Engineer: The target is the toxin HicA: MCQNNINAQSHSSLDNDIINDTILKWSKIKDILEQMRQSPNNVRFNDLCAVCDNYFGDALQRGSSHRVYKTPWLDNPRINIQNNKGKAKAYQVKQVLMAVERLEIGDKLWH

The starting design is a 64-residue minibinder: DDLDLEGYSPDAQRFIRYVVSEIRRSGDRALMLHAYQPPLFEKLGGDVAKLKDVIRQLAAVVAQ

Predicted starting complex, target first:
Amino acid sequence: MCQNNINAQSHSSLDNDIINDTILKWSKIKDILEQMRQSPNNVRFNDLCAVCDNYFGDALQRGSSHRVYKTPWLDNPRINIQNNKGKAKAYQVKQVLMAVERLEIGDKLWH
Amino acid sequence: DDLDLEGYSPDAQRFIRYVVSEIRRSGDRALMLHAYQPPLFEKLGGDVAKLKDVIRQLAAVVAQ
């Protein structure tokens, strides 16, 4: 047998464990998105950061009170989010929702 | 294109091809694929192996 199946099996098991952690994070992200829809005035800044990190990757700029994200569209709208004593600003929550829904609306339009 | 989607449902195939079109007309192809990973995961029924396979194939589109 020319293949090291033990190493391949171990890596496959670790990949499954990492994906299970990602599934748990995805469930949490979906819960935050629902909170953002229901109550944009009552969203924690760190929760909004988690959503932005999940969809748009590492922030272009980070400060103690703000983050700026690039988006992948050709018109490249920036997402700016600000920490207001632990809470996100409602209008920025709505801007993030619009960006995430832009991904989802395309799918609905194709249906 | 060179997508191997025969094992996927017609609905999943349609969405994956939509994501291809979005990558091709994006300002940042790698970031577009990254942003579509959550919607792809959900469309694929939360199937990790399918998500990994789709991402691998779409990486070729990113590189074009």
């Amino acid at each position: 047998m020319c293949q090291n199946n033990i190493n391949a099996q171990s890596h496959s098991s670790l990949d499954n464990d990492i994906i299970n952690d990602t599934i748990l994070k995805w469930s949490k992200i979906k819960d935050i998105l629902e909170q953002m829809r229901q109550s944009p005035n009552n969203v924690r800044f760190n929760d909004l950061c988690a959503v932005c990190d999940n969809y748009f990757g590492d922030a272009l700029q980070r400060g103690s009170s703000h983050r700026v994200y690039k988006t992948p569209w050709l018109d490249n709208p920036r997402i700016n989010i600000q920490n207001n004593k632990g809470k996100a600003k409602a209008y920025q929550v709505k801007q993030v929702l619009m960006a995430v829904e832009r991904l989802e609306i395309g799918d609905k339009l194709w249906h | 294109d060179d997508l191997d989607l025969e094992g996927y449902s017609p609905d999943a195939q349609r969405f994956i091809r939509y994501v291809v079109s979005e990558i091709r007309r994006s300002g940042d192809r790698a970031l577009m694929l990254h942003a579509y990973q959550p919607p792809l995961f959900e469309k694929l029924g939360g199937d990790v192996a399918k998500l990994k396979d789709v991402i691998r194939q779409l990486a070729a589109v990113v590189a074009q």

Where do they meet?

Analyst: Every structure and binding outcome here is a computed prediction, not a measurement. Binder helix 2 lies across a largely hydrophobic target surface that includes Trp26, Tyr55, Phe56, Pro72, Trp73 and Leu103. The preceding binder loop makes backbone hydrogen bonds with target Pro72. Helix 1 meets target Gly106, Asp107 and Trp110, and helix 3 reaches target Ile19. Each mutant is compared with its parent, the best binder up to that point.

Engineer: Take S26A/A35L. Binder Ser26 grazes target Pro72 and Leu74, and Ala35 in helix 2 rests on target Leu103. How does the mutant compare with the parent?

Analyst: It is predicted to bind far worse, with no reliable pose. Leucine may overfill the space at position 35, though the replacements aren't separated.

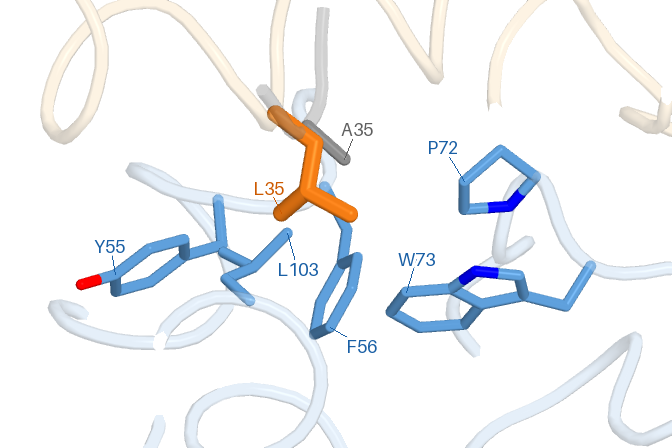
A35L is shown with the old side chain gray, the new one orange, and target Tyr55, Phe56, Pro72, Trp73 and Leu103 blue. Dashes in these pictures mark polar contacts in a single prediction; the text counts only contacts that most of the models share.

Engineer: Binder Tyr36 also lies against target Leu103. Does Y36W make it bind better?

Analyst: No, predicted binding drops sharply. Tryptophan still touches target Leu103, and binder Glu42 now meets target Trp26, so the contacts don't explain the loss. The larger ring may fit poorly.

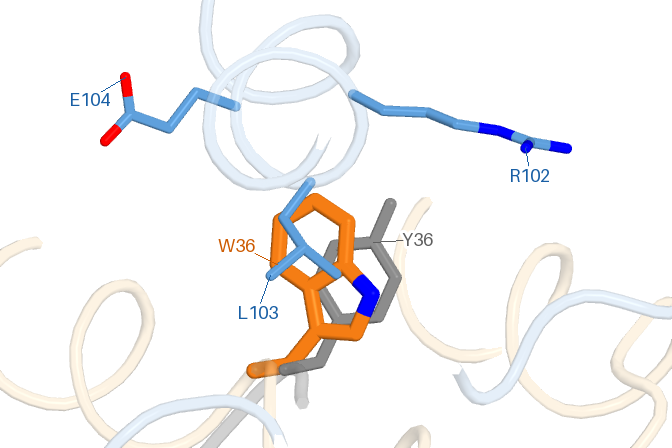
Y36W is shown with target Arg102, Leu103 and Glu104.

Engineer: Binder Asp28 forms a salt bridge with target Lys70 and a backbone hydrogen bond with Pro72. Binder Leu31 nestles among target Phe56, Lys70, Thr71 and Pro72. Does D28F/L31F/Y36N, which also changes the ring against target Leu103, improve or spoil binding?

Analyst: It is predicted to spoil it badly, leaving no dependable pose. Losing both the salt bridge and the ring at 36 could be responsible, but no replacement is isolated.

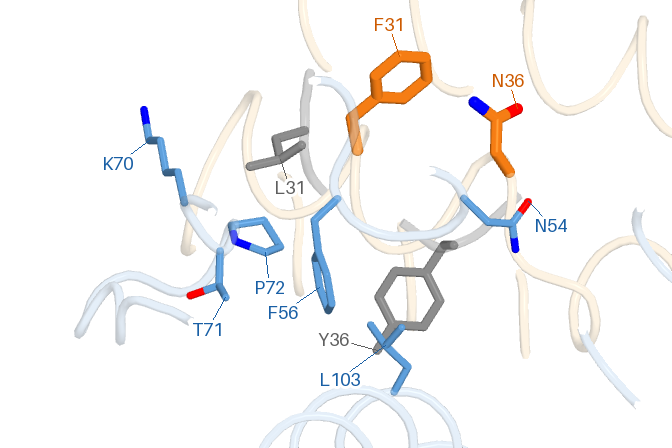
L31F and Y36N are laid onto the parent's pose beside target Phe56, Lys70, Pro72 and Leu103.

Engineer: Binder Met32, in helix 2, lies against target Pro72 and Trp73. How does M32W compare?

Analyst: Its modelled binding is far weaker, and its placement is uncertain. Flexible methionine probably follows this target loop in a way that a rigid indole cannot.

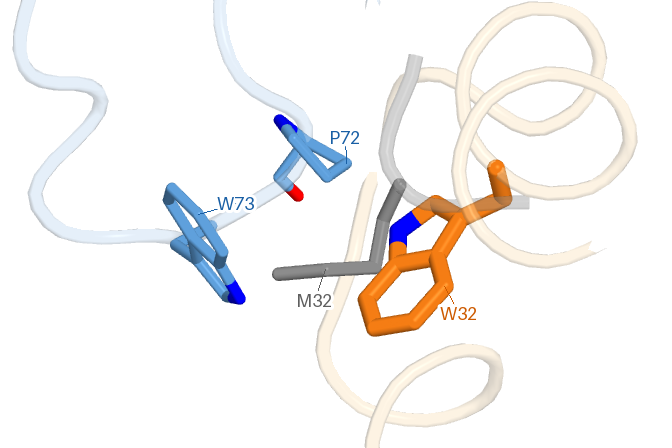
M32W is shown with target Pro72 and Trp73.

Engineer: Gly27 in the binder loop shares a backbone hydrogen bond with target Pro72. Does G27V help?

Analyst: No, predicted binding is much worse, with no settled pose. The loop may need glycine's unusual backbone angles, or lack room for a side chain.

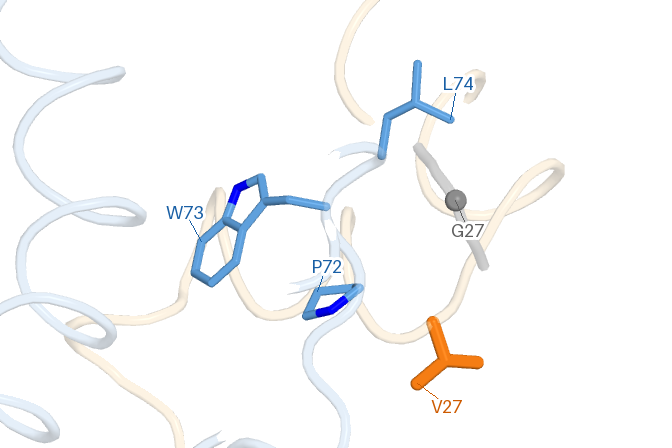
G27V is laid onto the parent's pose near target Pro72, Trp73 and Leu74.

Engineer: D11N/E22L/G27F changes that glycine and two helix 1 residues: Asp11, with no steady target contact, and Glu22, which brushes target Trp73. Does it improve or spoil binding?

Analyst: It is expected to spoil it severely, and no trustworthy pose emerges. Given G27V, losing glycine may be enough, though the other replacements could contribute.

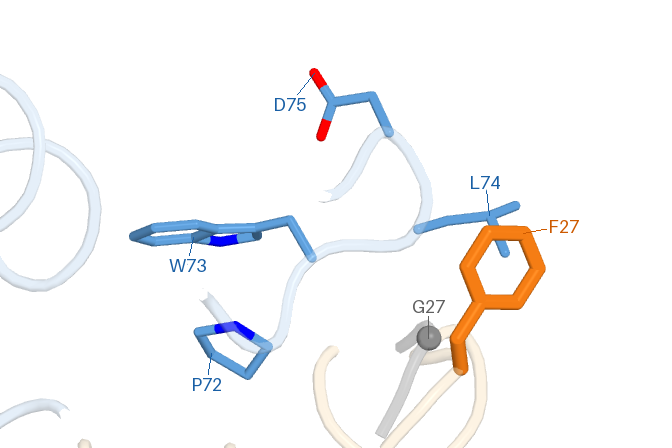
G27F is laid onto the parent's pose near target Pro72, Trp73, Leu74 and Asp75.

Engineer: Binder Tyr36 touches target Leu103, Phe41 touches target Ile23 and Trp26, and Lys52 in helix 3 touches target Ile19. How does Y36D/F41S/K52N compare?

Analyst: It binds far worse in the prediction, without a clear pose. Three short polar side chains probably remove too much nonpolar packing at once.

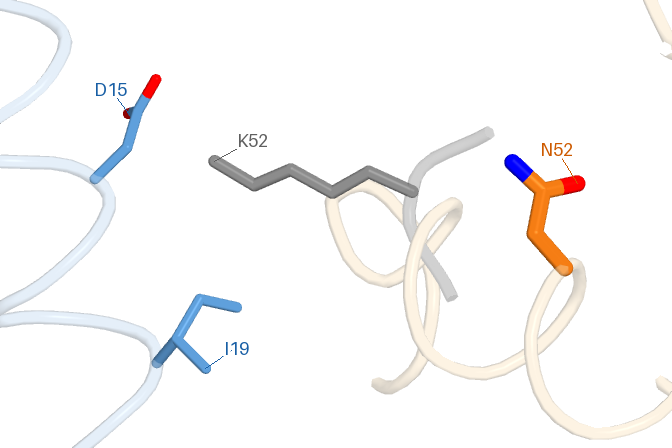
K52N is laid onto the parent's pose beside target Asp15 and Ile19.

Engineer: Binder His34 hydrogen-bonds to the backbone of target Asn54, and binder Tyr36 sits on target Leu103. Does H34N/Y36F bind better?

Analyst: Yes, predicted binding goes up, and this becomes the parent. Asn34 bonds to the backbone of target Tyr55, and Phe36 stays on target Leu103. Binder Tyr18 gains a bond to target Arg102's backbone and contact with Asp107. Binder Ser21 bonds to target Trp110, while binder Lys43 loses its salt bridge with target Asp107. A ring without a hydroxyl may suit the leucine surface better, but either replacement could explain the gain.

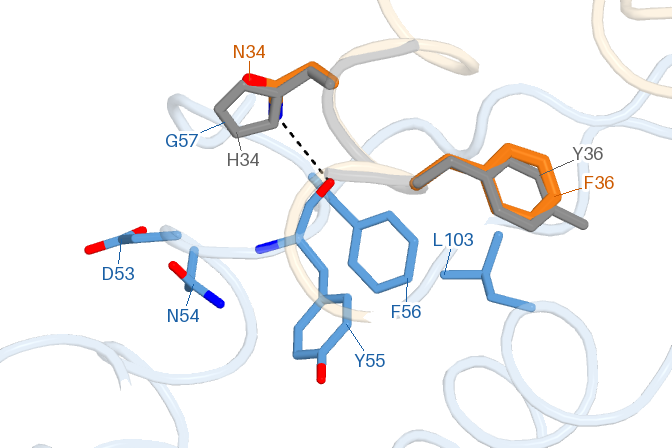
H34N/Y36F is shown with target Asn54, Tyr55, Phe56 and Leu103.

Engineer: Binder Ser21 now touches and bonds to target Trp110, Pro38 meets target Tyr55, and Phe41 meets target Thr22 and Trp26. Does S21L/P38I/F41M improve or spoil binding?

Analyst: It seems to do neither in the prediction, so the parent stays. Leu21 keeps the contact without the hydrogen bond, Ile38 adds target Trp26 and Asn54, and Met41 keeps phenylalanine's partners. Binder Tyr18 loses contact with target Trp110. Gains and losses may cancel.

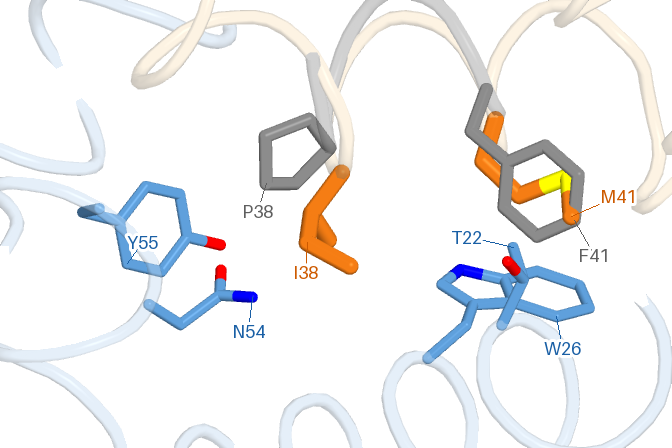
P38I and F41M are shown with target Thr22, Trp26, Asn54 and Tyr55.

Engineer: Binder Arg25 in helix 1 skims target Leu74, Asn34 bonds to target Tyr55's backbone, and Leu51 in helix 3 has no steady contact. How does R25V/N34H/L51F compare?

Analyst: It is predicted to bind better and becomes the parent. Val25 still only skims target Leu74. The restored His34 bonds to target Asn54's backbone and touches Phe56, and binder Phe51 reaches target Thr22. Binder Arg14 also gains a bond to target Asp107's backbone, and binder Pro39 meets target Leu103. The ring at 51 plausibly extends the interface, though the credit can't be divided.

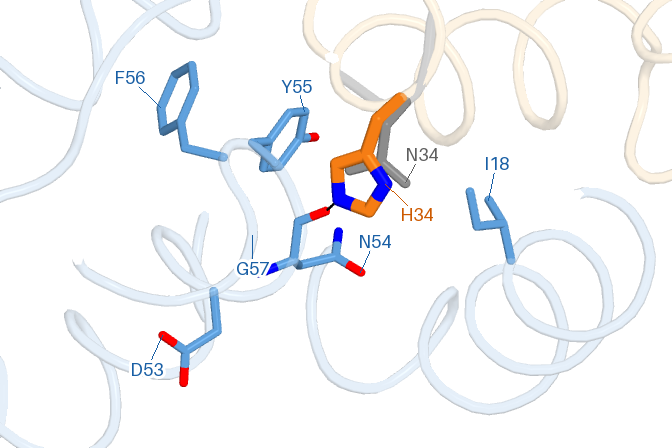
N34H is shown near target Asn54, Tyr55 and Phe56, with the old binder laid onto the new pose.

Engineer: Binder Arg56, in helix 3, has no lasting target contact. Does R56G help?

Analyst: No, computed binding stays about the same, and the parent is kept. Glycine makes no steady contact either, which likely explains the tolerance. Binder Glu42 comes near the similarly charged target Glu104 without evident cost.

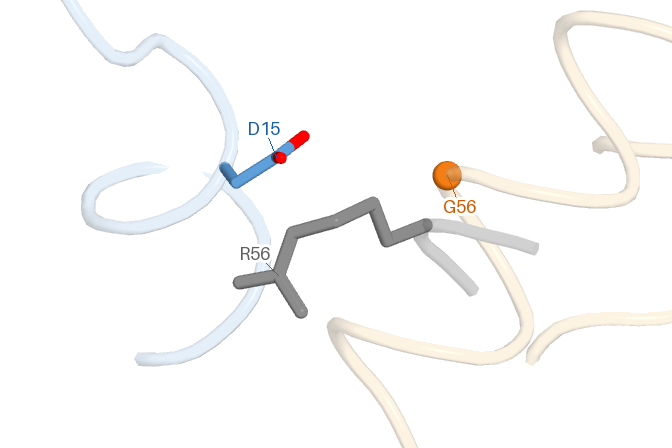
R56G is shown with target Asp15.

Engineer: Binder Phe15, in helix 1, leans on target Asp107. Does F15Y improve or spoil binding?

Analyst: It is predicted to improve it, making this the parent. Tyrosine keeps that contact and adds a hydrogen bond to target Leu103's backbone, so its hydroxyl is the likely cause. Binder Gln37 and Phe51 also gain contact with target Trp26, although some interactions lapse, including binder Asp28's backbone bond to target Pro72.

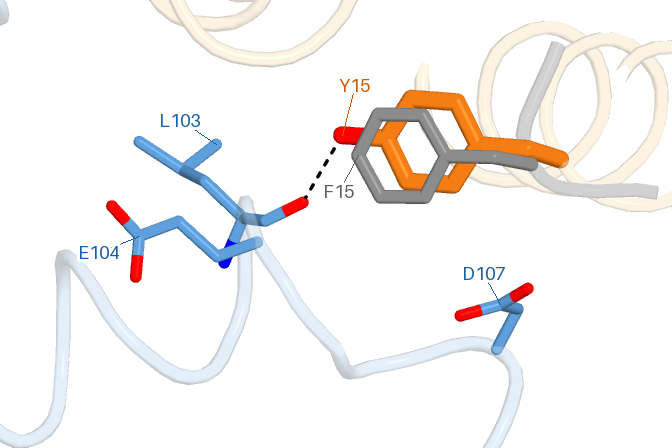
F15Y is shown with target Leu103, Glu104 and Asp107.

Engineer: Binder Tyr18 bonds to target Arg102's backbone and covers Gly106 and Asp107. Binder Phe41 touches target Ile23 and Trp26. How does Y18R/F41L compare?

Analyst: Its predicted binding is worse. Arg18 bonds to the backbones of target Arg102 and Leu103 but loses the ring's packing. Binder Glu22 also loses its links to target Trp73 and Arg102. Leu41 keeps its predecessor's partners and adds target Thr22, so position 18 is the likelier cause, though it isn't isolated.

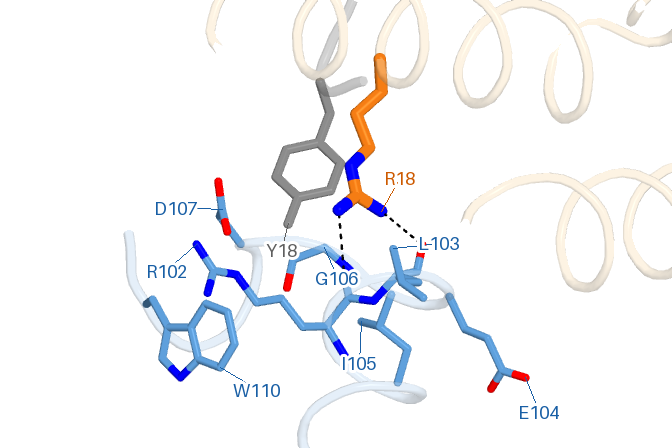
Y18R is shown with target Arg102, Leu103, Gly106 and Asp107.

Engineer: In the parent, Glu22 hydrogen-bonds to target Trp73 and forms a salt bridge with target Arg102, while Ala35 rests on target Leu103. Does E22G/A35G bind better?

Analyst: No, modelled binding falls steeply. Gly22 merely brushes target Trp110, and Gly35 hardly reaches target Tyr55 and Leu103. Both polar links and the methyl contact are gone, and glycine may also loosen both helices.

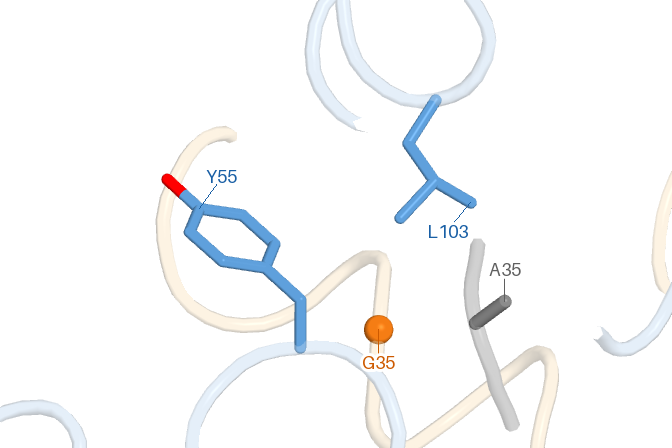
A35G is shown with target Tyr55 and Leu103.

Engineer: E22W/L31Y/F51Y changes that same glutamate, binder Leu31 between target Phe56 and residues 70 to 72, and binder Phe51 on target Trp26. Does it improve or spoil binding?

Analyst: It is predicted to spoil it greatly, with no reliable pose. Tryptophan cannot replace the salt bridge, and the new hydroxyls may be awkward to bury. Their separate effects are unknown.

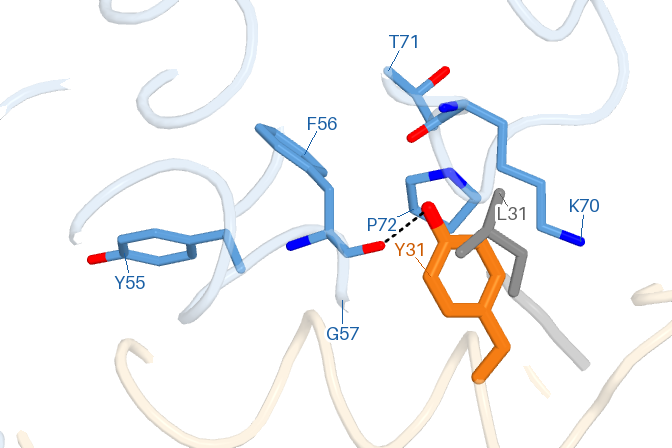
L31Y is shown with target Phe56, Lys70, Thr71 and Pro72.

Engineer: Binder Ala35 and Phe36 both touch target Leu103. How does A35R/F36H compare?

Analyst: It is expected to bind far worse and cannot be placed confidently. A long charged side chain and a polar ring probably suit this hydrophobic spot poorly.

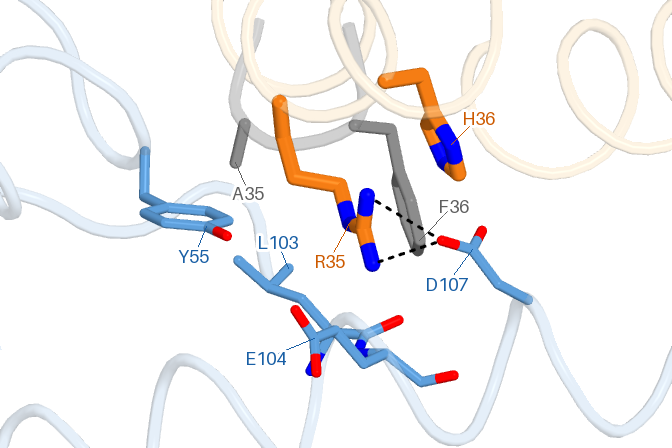
A35R/F36H is shown with target Tyr55, Leu103, Glu104 and Asp107.

Engineer: Binder Arg14 bonds to target His111 and Asp107's backbone. Binder Leu31 meets target Phe56 and residues 70 to 72, and binder Pro38 meets target Trp26 and Tyr55. Does R14L/L31F/P38L help?

Analyst: No, predicted binding stays about level, and the parent remains. Leu14 only grazes target Trp110, Phe31 keeps leucine's partners, and Leu38 adds target Ile29 and Lys30. Extra packing may offset the lost polar links, including binder Glu22's salt bridge and Gly27's backbone bond. Phenylalanine can fit at 31, suggesting that D28F/L31F/Y36N suffers mainly from its other replacements.

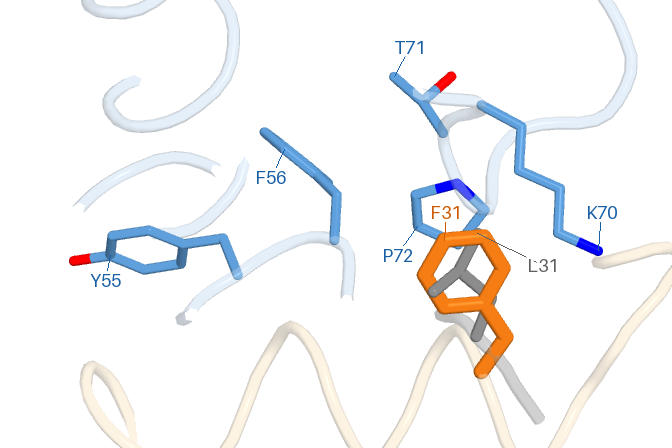
L31F is shown with target Tyr55, Phe56, Lys70, Thr71 and Pro72.

Engineer: R14K/Y18L changes that same arginine, plus the binder ring that bonds to target Arg102 and covers Gly106 and Asp107. Does it improve or spoil binding?

Analyst: It spoils it in the prediction. Lys14 holds no steady contact, Leu18 retains only target Gly106, and binder Glu22 loses both its links. Those links also vanish in Y18R/F41L, so Tyr18 may help position helix 1.

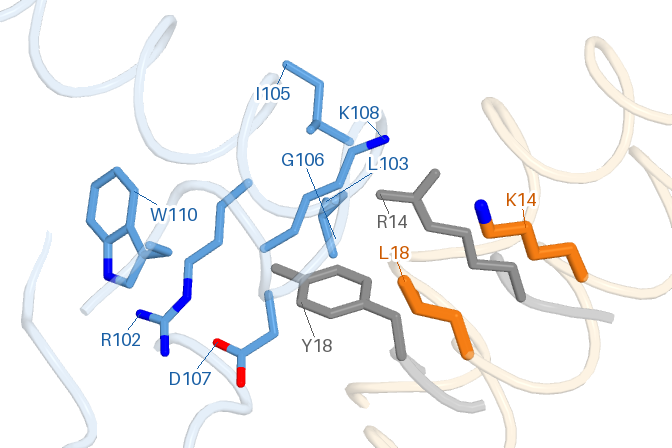
R14K/Y18L is shown with target Arg102, Gly106, Asp107 and Trp110.

Engineer: Which design ranks best overall?

Analyst: The one carrying F15Y/R25V/Y36F/L51F. It has a confidently modelled interface and is predicted to bind far better than the start. Its sequence is: DDLDLEGYSPDAQRYIRYVVSEIRVSGDRALMLHAFQPPLFEKLGGDVAKFKDVIRQLAAVVAQ

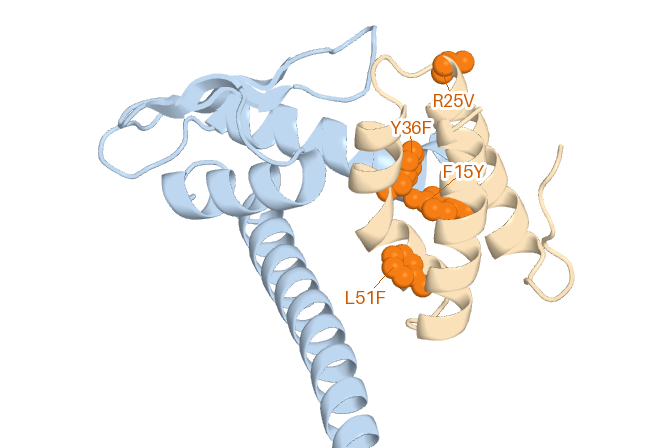
The whole final complex is shown with the target pale blue, the binder pale orange, and side chains that differ from the start as orange spheres.

Engineer: What does this target want from a binder?

Analyst: The predictions favor a closely fitted hydrophobic helix 2: flexible Met32 against target Pro72 and Trp73, and small Ala35 beside aromatic Phe36 on target Leu103. Binder positions 31, 38 and 41 accept other nonpolar side chains, at least in combination, and Phe51 extends the packing around target Trp26. In the binder loop, they favor Gly27, with Asp28 facing target Lys70.

On helix 1, they favor Tyr15 and Tyr18, which combine ring packing with hydrogen bonds to the target backbone, and probably acidic Glu22 facing target Trp73 and Arg102.

The clearest things to avoid are valine at binder position 27 and tryptophan at 32 or 36, each of which alone sharply lowers predicted binding. Combined replacements also argue, less directly, against enlarging or removing the methyl at 35, putting small polar or charged residues at 36, and giving up the ring at 18.